Changing an antibody Fv against a putative gamma-glutamylcyclotransferase

The starting design was an antibody Fv that sat mainly on the surface loops of a putative gamma-glutamylcyclotransferase from Eubacteriales. All structures and outcomes here were computed, and none was tested by experiment.

Target sequence: MIKIFVYGTLMRGGCYHKQFLAGHKFLGKGVISDYALYDLGSYPGIVPEEGEQVKGEVYGIDWRTMHKIDDLEDKGSLYSRKRVKVMLEDGKFTRAYIYVWNGPVSPENKVDFDRQPWREKDS

Starting design: VH: QVQLQESGPGLVAPSQSLSITCTVSGFSLTSSEVNWVRQPPGKGLEWLGMIYDERFLYYNSALKSRLSISKDNSKSQVFLKMNSLHTDDTARYYCARNDKSRLVYWGQGTTLTVSS VL: DIVLTQSPASLSASVGETVTITCRASGNIKNMVAWYQQKQGKSPQLLVYSAHRLADGVPSRFSGSGSGTQYSLKINSLQPEDFGSYYCQHGVSLELTFGGGTKLEIK

Structure prediction before any mutation:
């Protein structure tokens, strides 16, 4: 079982959740440290930034699903896949894969922790 | 199914203003990013700008002082306005929807001629 | 402000030949490169994104490669429908930028 930490369009209620994660085990809500969350418009990204935190969800998946998510995230271009420590709601730690944004960010679009998680714009 | 279609005046005099409309269908404009790109006759592509909403509205910095991009989600329309036209603005104008940093769906374009 | 330089600006080739078009960036563009084909009188169409990924419906005779500041589009075994103009584009900044284009003509 592979663990993935998601913070955007793959979260429950996000546009890609049902397609990629709905059949997989939800392992809990969690927080990662030393990353900042940025709103990019129709999707978010995280970049390394000391002292910042990101709220998200942890799922258990298989390698087939991981490869499909790699394709969704343009791994090696738009996003890099990395493994990080996640603090779960019960205070326990786990390790999970995340997708780190490689593209541009605007400082005014940083999403402070108290305004997380990121939400898609509803119609 | 996804469609974008540009419409504009065709011919405009120098020093006047341009207004081109991109009408979209087959997707939600509210949750989509739409770009404007132009191409002078016999020349390459030039990106003009992109709109998602008021917070994500970007322009080509060389043209920014003359450009305005806006949209009306209820009408499924995106608008390009350009002021102080001169003959170098003669081009085919396209709207295109991106998927992240790549322009996946393009309109057929509309030709603008700036001539006195 | 990263500038893209395409080469060659113009290329003549015969059906069945293999050609390579290059795109050089003035700074690292992190594989955030797309390639477009534009046939005479038509809108551009996406061929390659993220440096090496083929867009849906694009024949496997097209391939993208490169990293850092230098990228290439390769077309194996040219077909009559492949003649036209080709553009690279980067998305590493908030502004999108196109290369100057390469016109591929029949020899």
């Amino acid at each position: 079982m592979i663990k993935i930490f998601v913070y955007g369009t793959l979260m429950r209620g996000g546009c890609y959740h049902k397609q990629f994660l709905a059949g997989h085990k939800f392992l809990g809500k969690g927080v990662i440290s030393d990353y900042a969350l940025y709103d990019l418009g129709s999707y978010p990204g995280i970049v390394p930034e000391e002292g910042e935190q990101v709220k998200g969800e942890v799922y258990g998946i298989d390698w087939r699903t991981m490869h499909k998510i790699d394709d969704l995230e343009d791994k090696g271009s738009l996003y890099s896949r990395k493994r990080v420590k996640v603090m779960l709601e019960d205070g326990k730690f786990t390790r999970a894969y995340i997708y780190v944004w490689n593209g541009p960010v605007s400082p005014e679009n940083k999403v402070d922790f108290d305004r997380q998680p990121w939400r898609e714009k509803d119609s | 199914q996804v469609q974008l279609q540009e419409s504009g005046p065709g011919l405009v005099a120098p020093s006047q203003s341009l207004s081109i409309t991109c009408t979209v269908s087959g997707f939600s404009l509210t949750s989509s990013e739409v770009n404007w790109v132009r191409q002078p006759p016999g020349k390459g592509l030039e990106w003009l700008g992109m709109i998602y909403d008021e917070r994500f509205l970007y322009y080509n910095s060389a043209l920014k002082s003359r450009l305005s991009i806006s949209k009306d989600n209820s009408k499924s329309q995106v608008f390009l306005k350009m002021n102080s036209l001169h003959t170098d603005d003669t081009a085919r104008y396209y709207c295109a929807r991106n998927d992240k940093s790549r322009l996946v769906y393009w309109g057929q374009g509309t030709t603008l001629t700036v001539s006195s | 402000d990263i500038v893209l330089t395409q080469s060659p600006a113009s290329l003549s080739a015969s059906v069945g030949e293999t050609v390579t078009i290059t795109c050089r960036a003035s700074g690292n563009i992190k594989n955030m490169v797309a390639w477009y084909q534009q046939k005479q009188g038509k809108s551009p169409q996406l061929l390659v994104y993220s440096a090496h990924r083929l867009a849906d419906g694009v024949p496997s005779r097209f391939s993208g490669s490169g990293s850092g500041t230098q990228y290439s589009l390769k077309i194996n075994s040219l077909q009559p429908e492949d003649f036209g103009s080709y553009y690279c584009q980067h998305g590493v900044s908030l502004e999108l930028t196109f290369g100057g284009g390469t016109k591929l003509e029949i020899k």

Numbering is sequential along each chain. Antibody residues are marked heavy or light, and all others are the target's.

Heavy Tyr52 and Phe56 lay along the target's Asp39 to Ser42 stretch, while heavy Glu33 hydrogen-bonded to Ser42. Salt bridges joined heavy Asp53 to Lys121, heavy Arg55 to Asp39, heavy Lys100 to Glu73, heavy Arg102 to Asp74 and light Arg53 to Asp71. The light chain also covered the Asp74 to Leu78 loop and reached Pro104.

The first design had serine in place of heavy Thr30 and tyrosine in place of heavy Phe56, substitutions that reduced predicted affinity. Heavy position 30, in CDR-H1, only grazed the target either way. In CDR-H2, the phenylalanine had rested against Asp39, Leu40, Gly41 and Asn109. Tyrosine hydrogen-bonded to the Leu40 backbone but left Asp39 and Asn109, and heavy Glu33 lost its bond to Ser42. Accommodating the hydroxyl may have cost more than it returned.

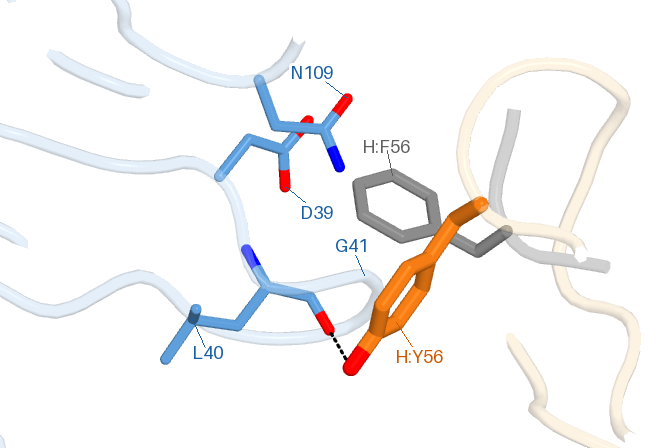
Tyrosine in place of heavy Phe56 near Asp39, Leu40, Gly41 and Asn109, with the old side chain gray, the new one orange and the target's residues blue. Throughout, dashed lines are the polar contacts of just the one model drawn; a bond that most other predictions lack is treated as absent in the text.

The next design paired tyrosine in place of heavy Phe56 with threonine in place of light Ser50, and the predicted verdict was a greatly impaired binder. No reliable binding position emerged. Light Ser50, in CDR-L2, had hydrogen-bonded to Asp74 and Ser77. Threonine keeps the hydroxyl but adds a methyl group that might crowd that loop, though the tyrosine could also have been responsible.

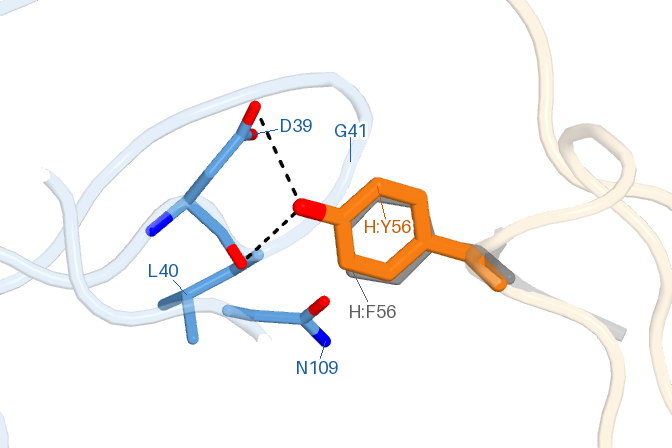
Tyrosine in place of heavy Phe56, with target Asp39, Leu40, Gly41 and Asn109.

Asparagine in place of heavy Thr30 and arginine in place of heavy Lys100 appeared to improve modeled binding. The asparagine turned a glancing contact into a hydrogen bond with the Asp122 backbone. In CDR-H3, arginine did what lysine had done, lying against Tyr43 and Leu78, bonding to the Leu72 backbone and pairing with Glu73. Its broad, flat charged group may suit this partly greasy, partly acidic site, but either change could explain the gain. This design became the running best.

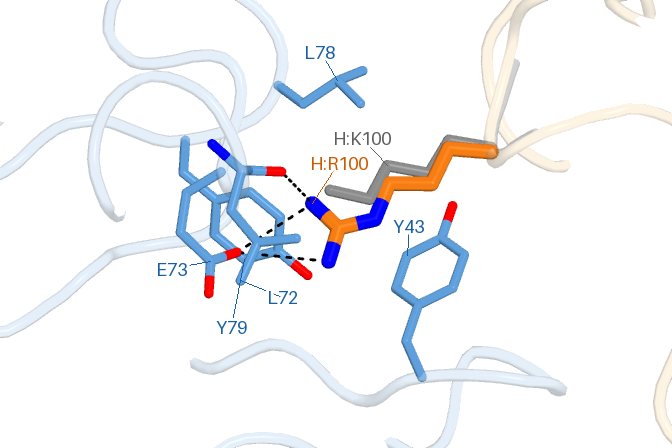
Arginine in place of heavy Lys100 among target Tyr43, Leu72, Glu73, Leu78 and Tyr79.

Following the introduction of tyrosine in place of both light Val92 and light Leu94, predicted binding was essentially unaltered. Both original CDR-L3 side chains had rested on Pro104. Light Tyr94 kept that contact and added hydrogen bonds to Val105 and Ser106, whereas light Tyr92 only brushed Asn102 and Pro104. Gain and loss may have canceled, and the running best stood.

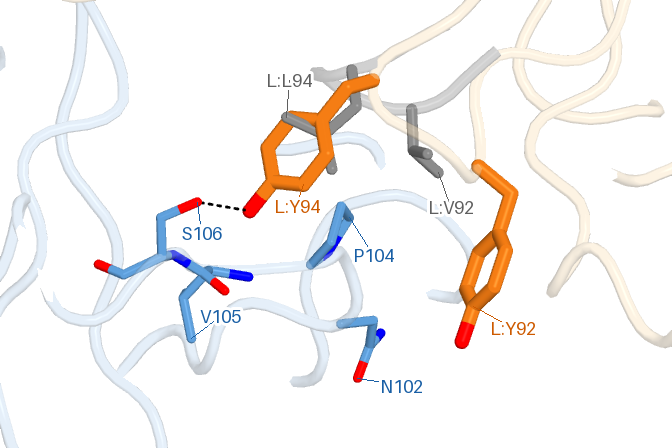
Tyrosines in place of light Val92 and Leu94 beside target Asn102, Pro104, Val105 and Ser106.

Glutamine in place of heavy Arg102 and phenylalanine in place of light Lys30 sharply reduced predicted affinity, leaving the complex without a dependable arrangement. The CDR-H3 arginine had paired with Asp74, and the CDR-L1 lysine had bonded to the Asn102 backbone. Glutamine cannot form a salt bridge, and a phenyl ring cannot donate that hydrogen bond. Losing positive charge against an acidic site was a plausible cause.

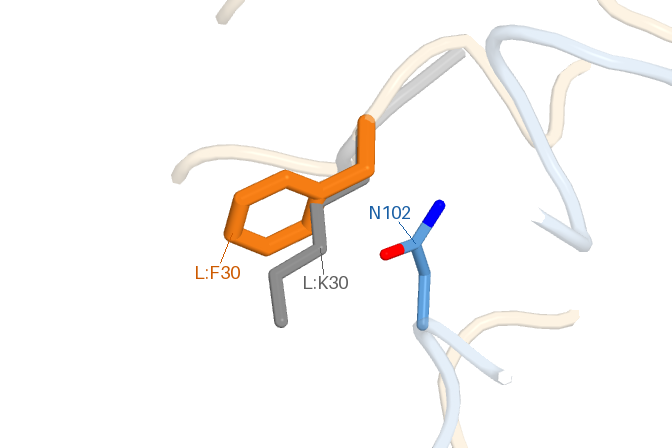
Phenylalanine in place of light Lys30 near target Asn102, with the variant laid onto the earlier design's pose.

For phenylalanine in place of light Gly91 and tyrosine in place of light Val92, the computed verdict was an improved binder. Light Tyr92 lay against Pro104, as valine had, while light position 91 had no persistent target contact before or after. Elsewhere, heavy Ser101 gained a bond to Asp74 and contact with Leu78, and heavy Ser28 met Ser123, although light Met32 left Ser77 and light Leu94 left Pro104. The new rings may have helped indirectly by settling neighboring loops. Both were carried forward.

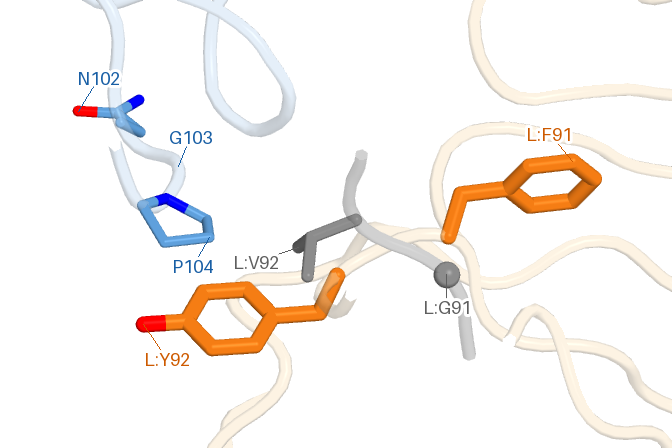
Phenylalanine in place of light Gly91 and tyrosine in place of light Val92, near target Asn102, Gly103 and Pro104.

Tyrosine in place of light Leu94 and proline in place of light Glu95 appeared to strengthen modeled binding. Neither position touched the target consistently before or after, so contacts did not explain the result. Proline might have stiffened CDR-L3, or removing an acid might have eased repulsion. Both changes joined the running best.

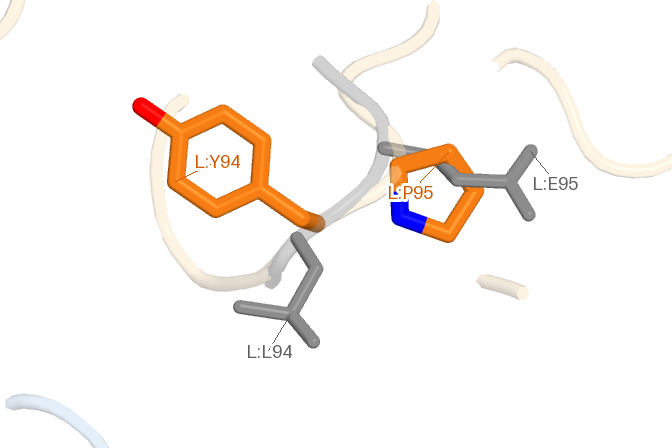
Tyrosine in place of light Leu94 and proline in place of light Glu95, with no target residue close enough to be drawn.

With leucine in place of heavy Arg55 and aspartate in place of light Tyr92, predicted binding was greatly reduced. No trustworthy placement was found. In the running best, the CDR-H2 arginine paired with Asp39 and hydrogen-bonded to Asn109, neither of which leucine's side chain can do. Aspartate meanwhile put a charge where a ring had covered the nonpolar Pro104. Either mismatch could have been costly.

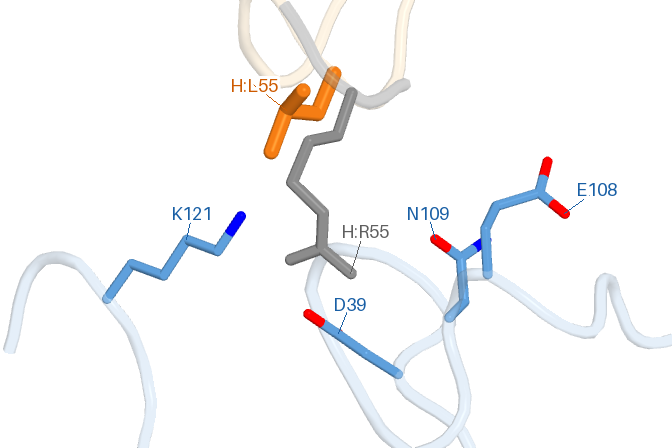
Leucine in place of heavy Arg55 near target Asp39, Glu108, Asn109 and Lys121.

Substituting tyrosine in place of heavy Glu33 and histidine in place of heavy Tyr52 lowered predicted affinity. The CDR-H1 glutamate had bonded to both the backbone and side chain of Ser42. Its replacement bonded to the Leu40 and Ser42 backbones and leaned on Ser42 and Tyr43. Histidine stayed against Gly41 and bonded to Ser42, but gave up the old tyrosine's Gly41 backbone bond and its packing against Ser42 and Lys121. The new contacts apparently did not make up for the original fit.

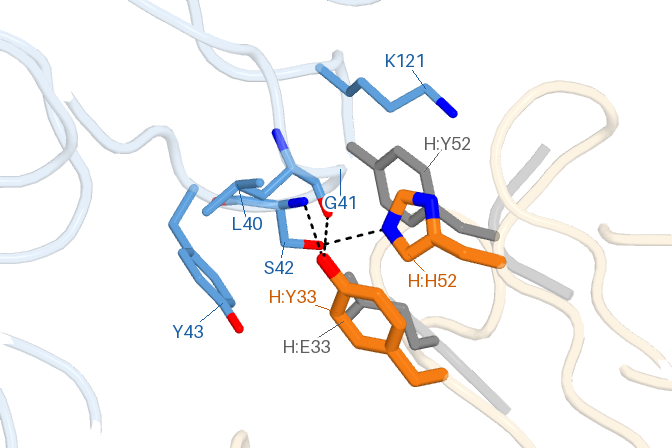
Tyrosine in place of heavy Glu33 and histidine in place of heavy Tyr52, with target Leu40 to Tyr43 and Lys121.

The design with glutamate in place of heavy Asp53 and asparagine in place of heavy Arg100 was predicted to be a severely impaired binder. Its position on the target was unresolved. The CDR-H2 aspartate had paired with Lys121, and glutamate kept the charge but lengthened the reach. Asparagine was probably the harsher change, being uncharged and short for a site where arginine had spanned Tyr43, Leu72, Glu73, Leu78 and, by now, Thr9.

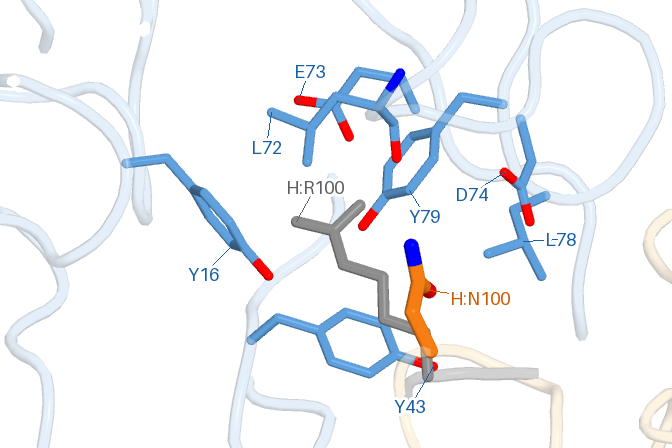
Asparagine in place of heavy Arg100 near target Tyr43, Leu72, Glu73 and Leu78, with the variant laid onto the earlier design's pose.

Glycine in place of heavy Ser101 and lysine in place of light Arg53 appeared to have little effect on modeled binding. Glycine lost the serine's contacts with Asp74 and Leu78, and heavy Arg100 lost its bridge to Glu73. However, light Phe91 now met Leu78, and the CDR-L2 lysine paired with both Asp71 and Asp74, while dropping arginine's bond to the Lys75 backbone. These shifts may have balanced, and neither change was kept.

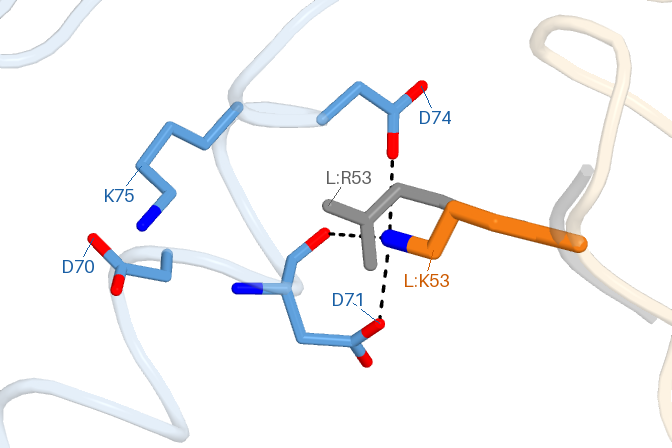
Lysine in place of light Arg53 beside target Asp70, Asp71, Asp74 and Lys75.

After leucine in place of heavy Ser28 and arginine in place of heavy Ser31 were introduced, predicted binding was about the same. Leucine touched Ser123 just as serine had. Arginine went beyond serine's faint contacts, lying against Lys121 and bonding to its backbone. These CDR-H1 contacts were with the target's tail, where flexibility or nearby like charges may have limited their value. The running best was retained.

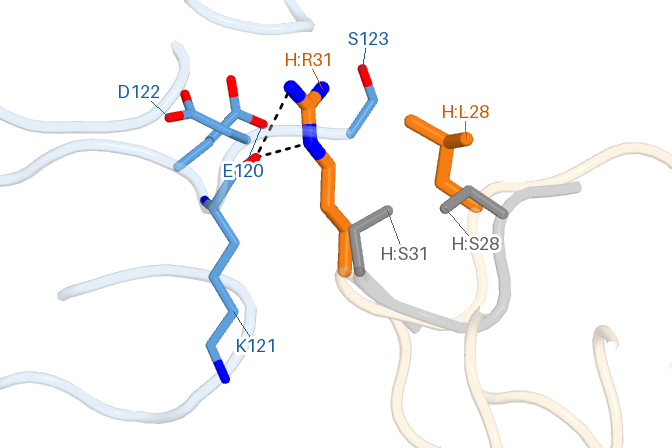
Leucine in place of heavy Ser28 and arginine in place of heavy Ser31, along target Glu120 to Ser123.

Aspartate in place of heavy Ser28 and valine in place of light Ser50 weakened predicted affinity. Aspartate still touched Ser123. Valine sat against Asp74 and Ser77 but lacked the hydroxyl that had bonded to them. Heavy Ser101 also lost its Asp74 bond, while light Arg53 shifted to pair with that residue. Disturbing this polar network was a likely cost, though the added acid may have contributed.

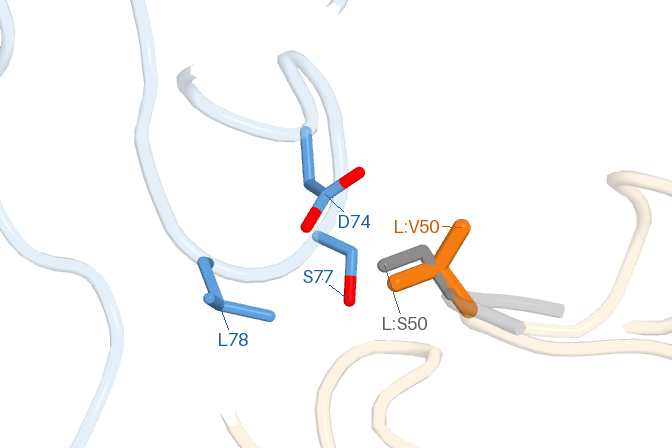
Valine in place of light Ser50 against target Asp74, Ser77 and Leu78.

For aspartate in place of heavy Glu33 and tyrosine in place of light Met32, the modeled verdict was a much poorer binder. The Fv found no convincing seat on the target. The shorter acid may have fallen short of Ser42, and a rigid ring may not have fitted where the flexible CDR-L1 methionine had nestled against Ser77, Leu78 and Asn102.

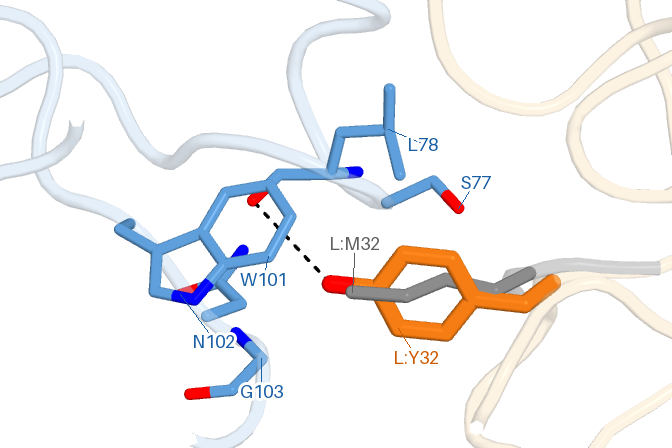
Tyrosine in place of light Met32 near target Ser77, Leu78, Trp101, Asn102 and Gly103.

The best design overall was the seventh, carrying heavy Asn30 and Arg100 with light Phe91, Tyr92, Tyr94 and Pro95. It was predicted to bind far better than the start, through a confidently modeled interface.

Final design: VH: QVQLQESGPGLVAPSQSLSITCTVSGFSLNSSEVNWVRQPPGKGLEWLGMIYDERFLYYNSALKSRLSISKDNSKSQVFLKMNSLHTDDTARYYCARNDRSRLVYWGQGTTLTVSS VL: DIVLTQSPASLSASVGETVTITCRASGNIKNMVAWYQQKQGKSPQLLVYSAHRLADGVPSRFSGSGSGTQYSLKINSLQPEDFGSYYCQHFYSYPLTFGGGTKLEIK

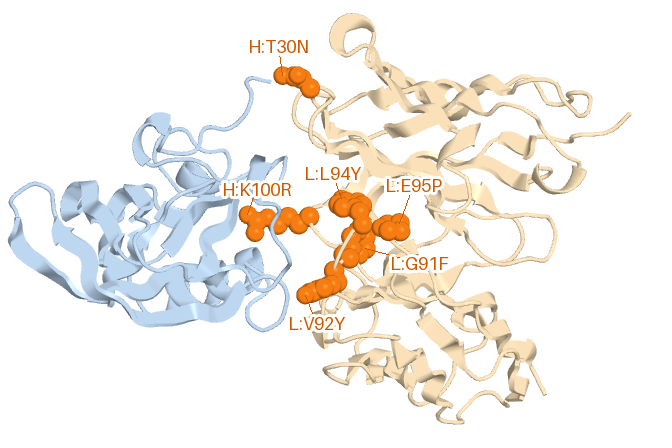
The whole final complex, with the target pale blue, the binder pale orange and side chains that differ from the start as orange spheres.

Because changes came in pairs, preferences at single positions remain inferences. The predictions favor positive side chains facing the target's acids: arginine at heavy 55 for Asp39, heavy 100 for Glu73 and heavy 102 for Asp74, and arginine or perhaps lysine at light 53 for Asp71. They favor aromatic heavy Tyr52 and Phe56 over the Gly41 region, heavy Glu33 reaching Ser42, and heavy Asp53 opposite Lys121. Small, polar light Ser50 and flexible light Met32 suit the Asp74 to Leu78 loop. Heavy Asn30 offers a bond to the tail, and the ring-rich CDR-L3 beside Pro104 may help largely through shape.

The predictions argue against neutralizing those arginines, putting an acid against Pro104, adding a hydroxyl at heavy 56, branching light 50, enlarging light 32 or replacing heavy Glu33. Extra contacts around Val105, Ser106 or the tail were not enough by themselves to improve predicted binding.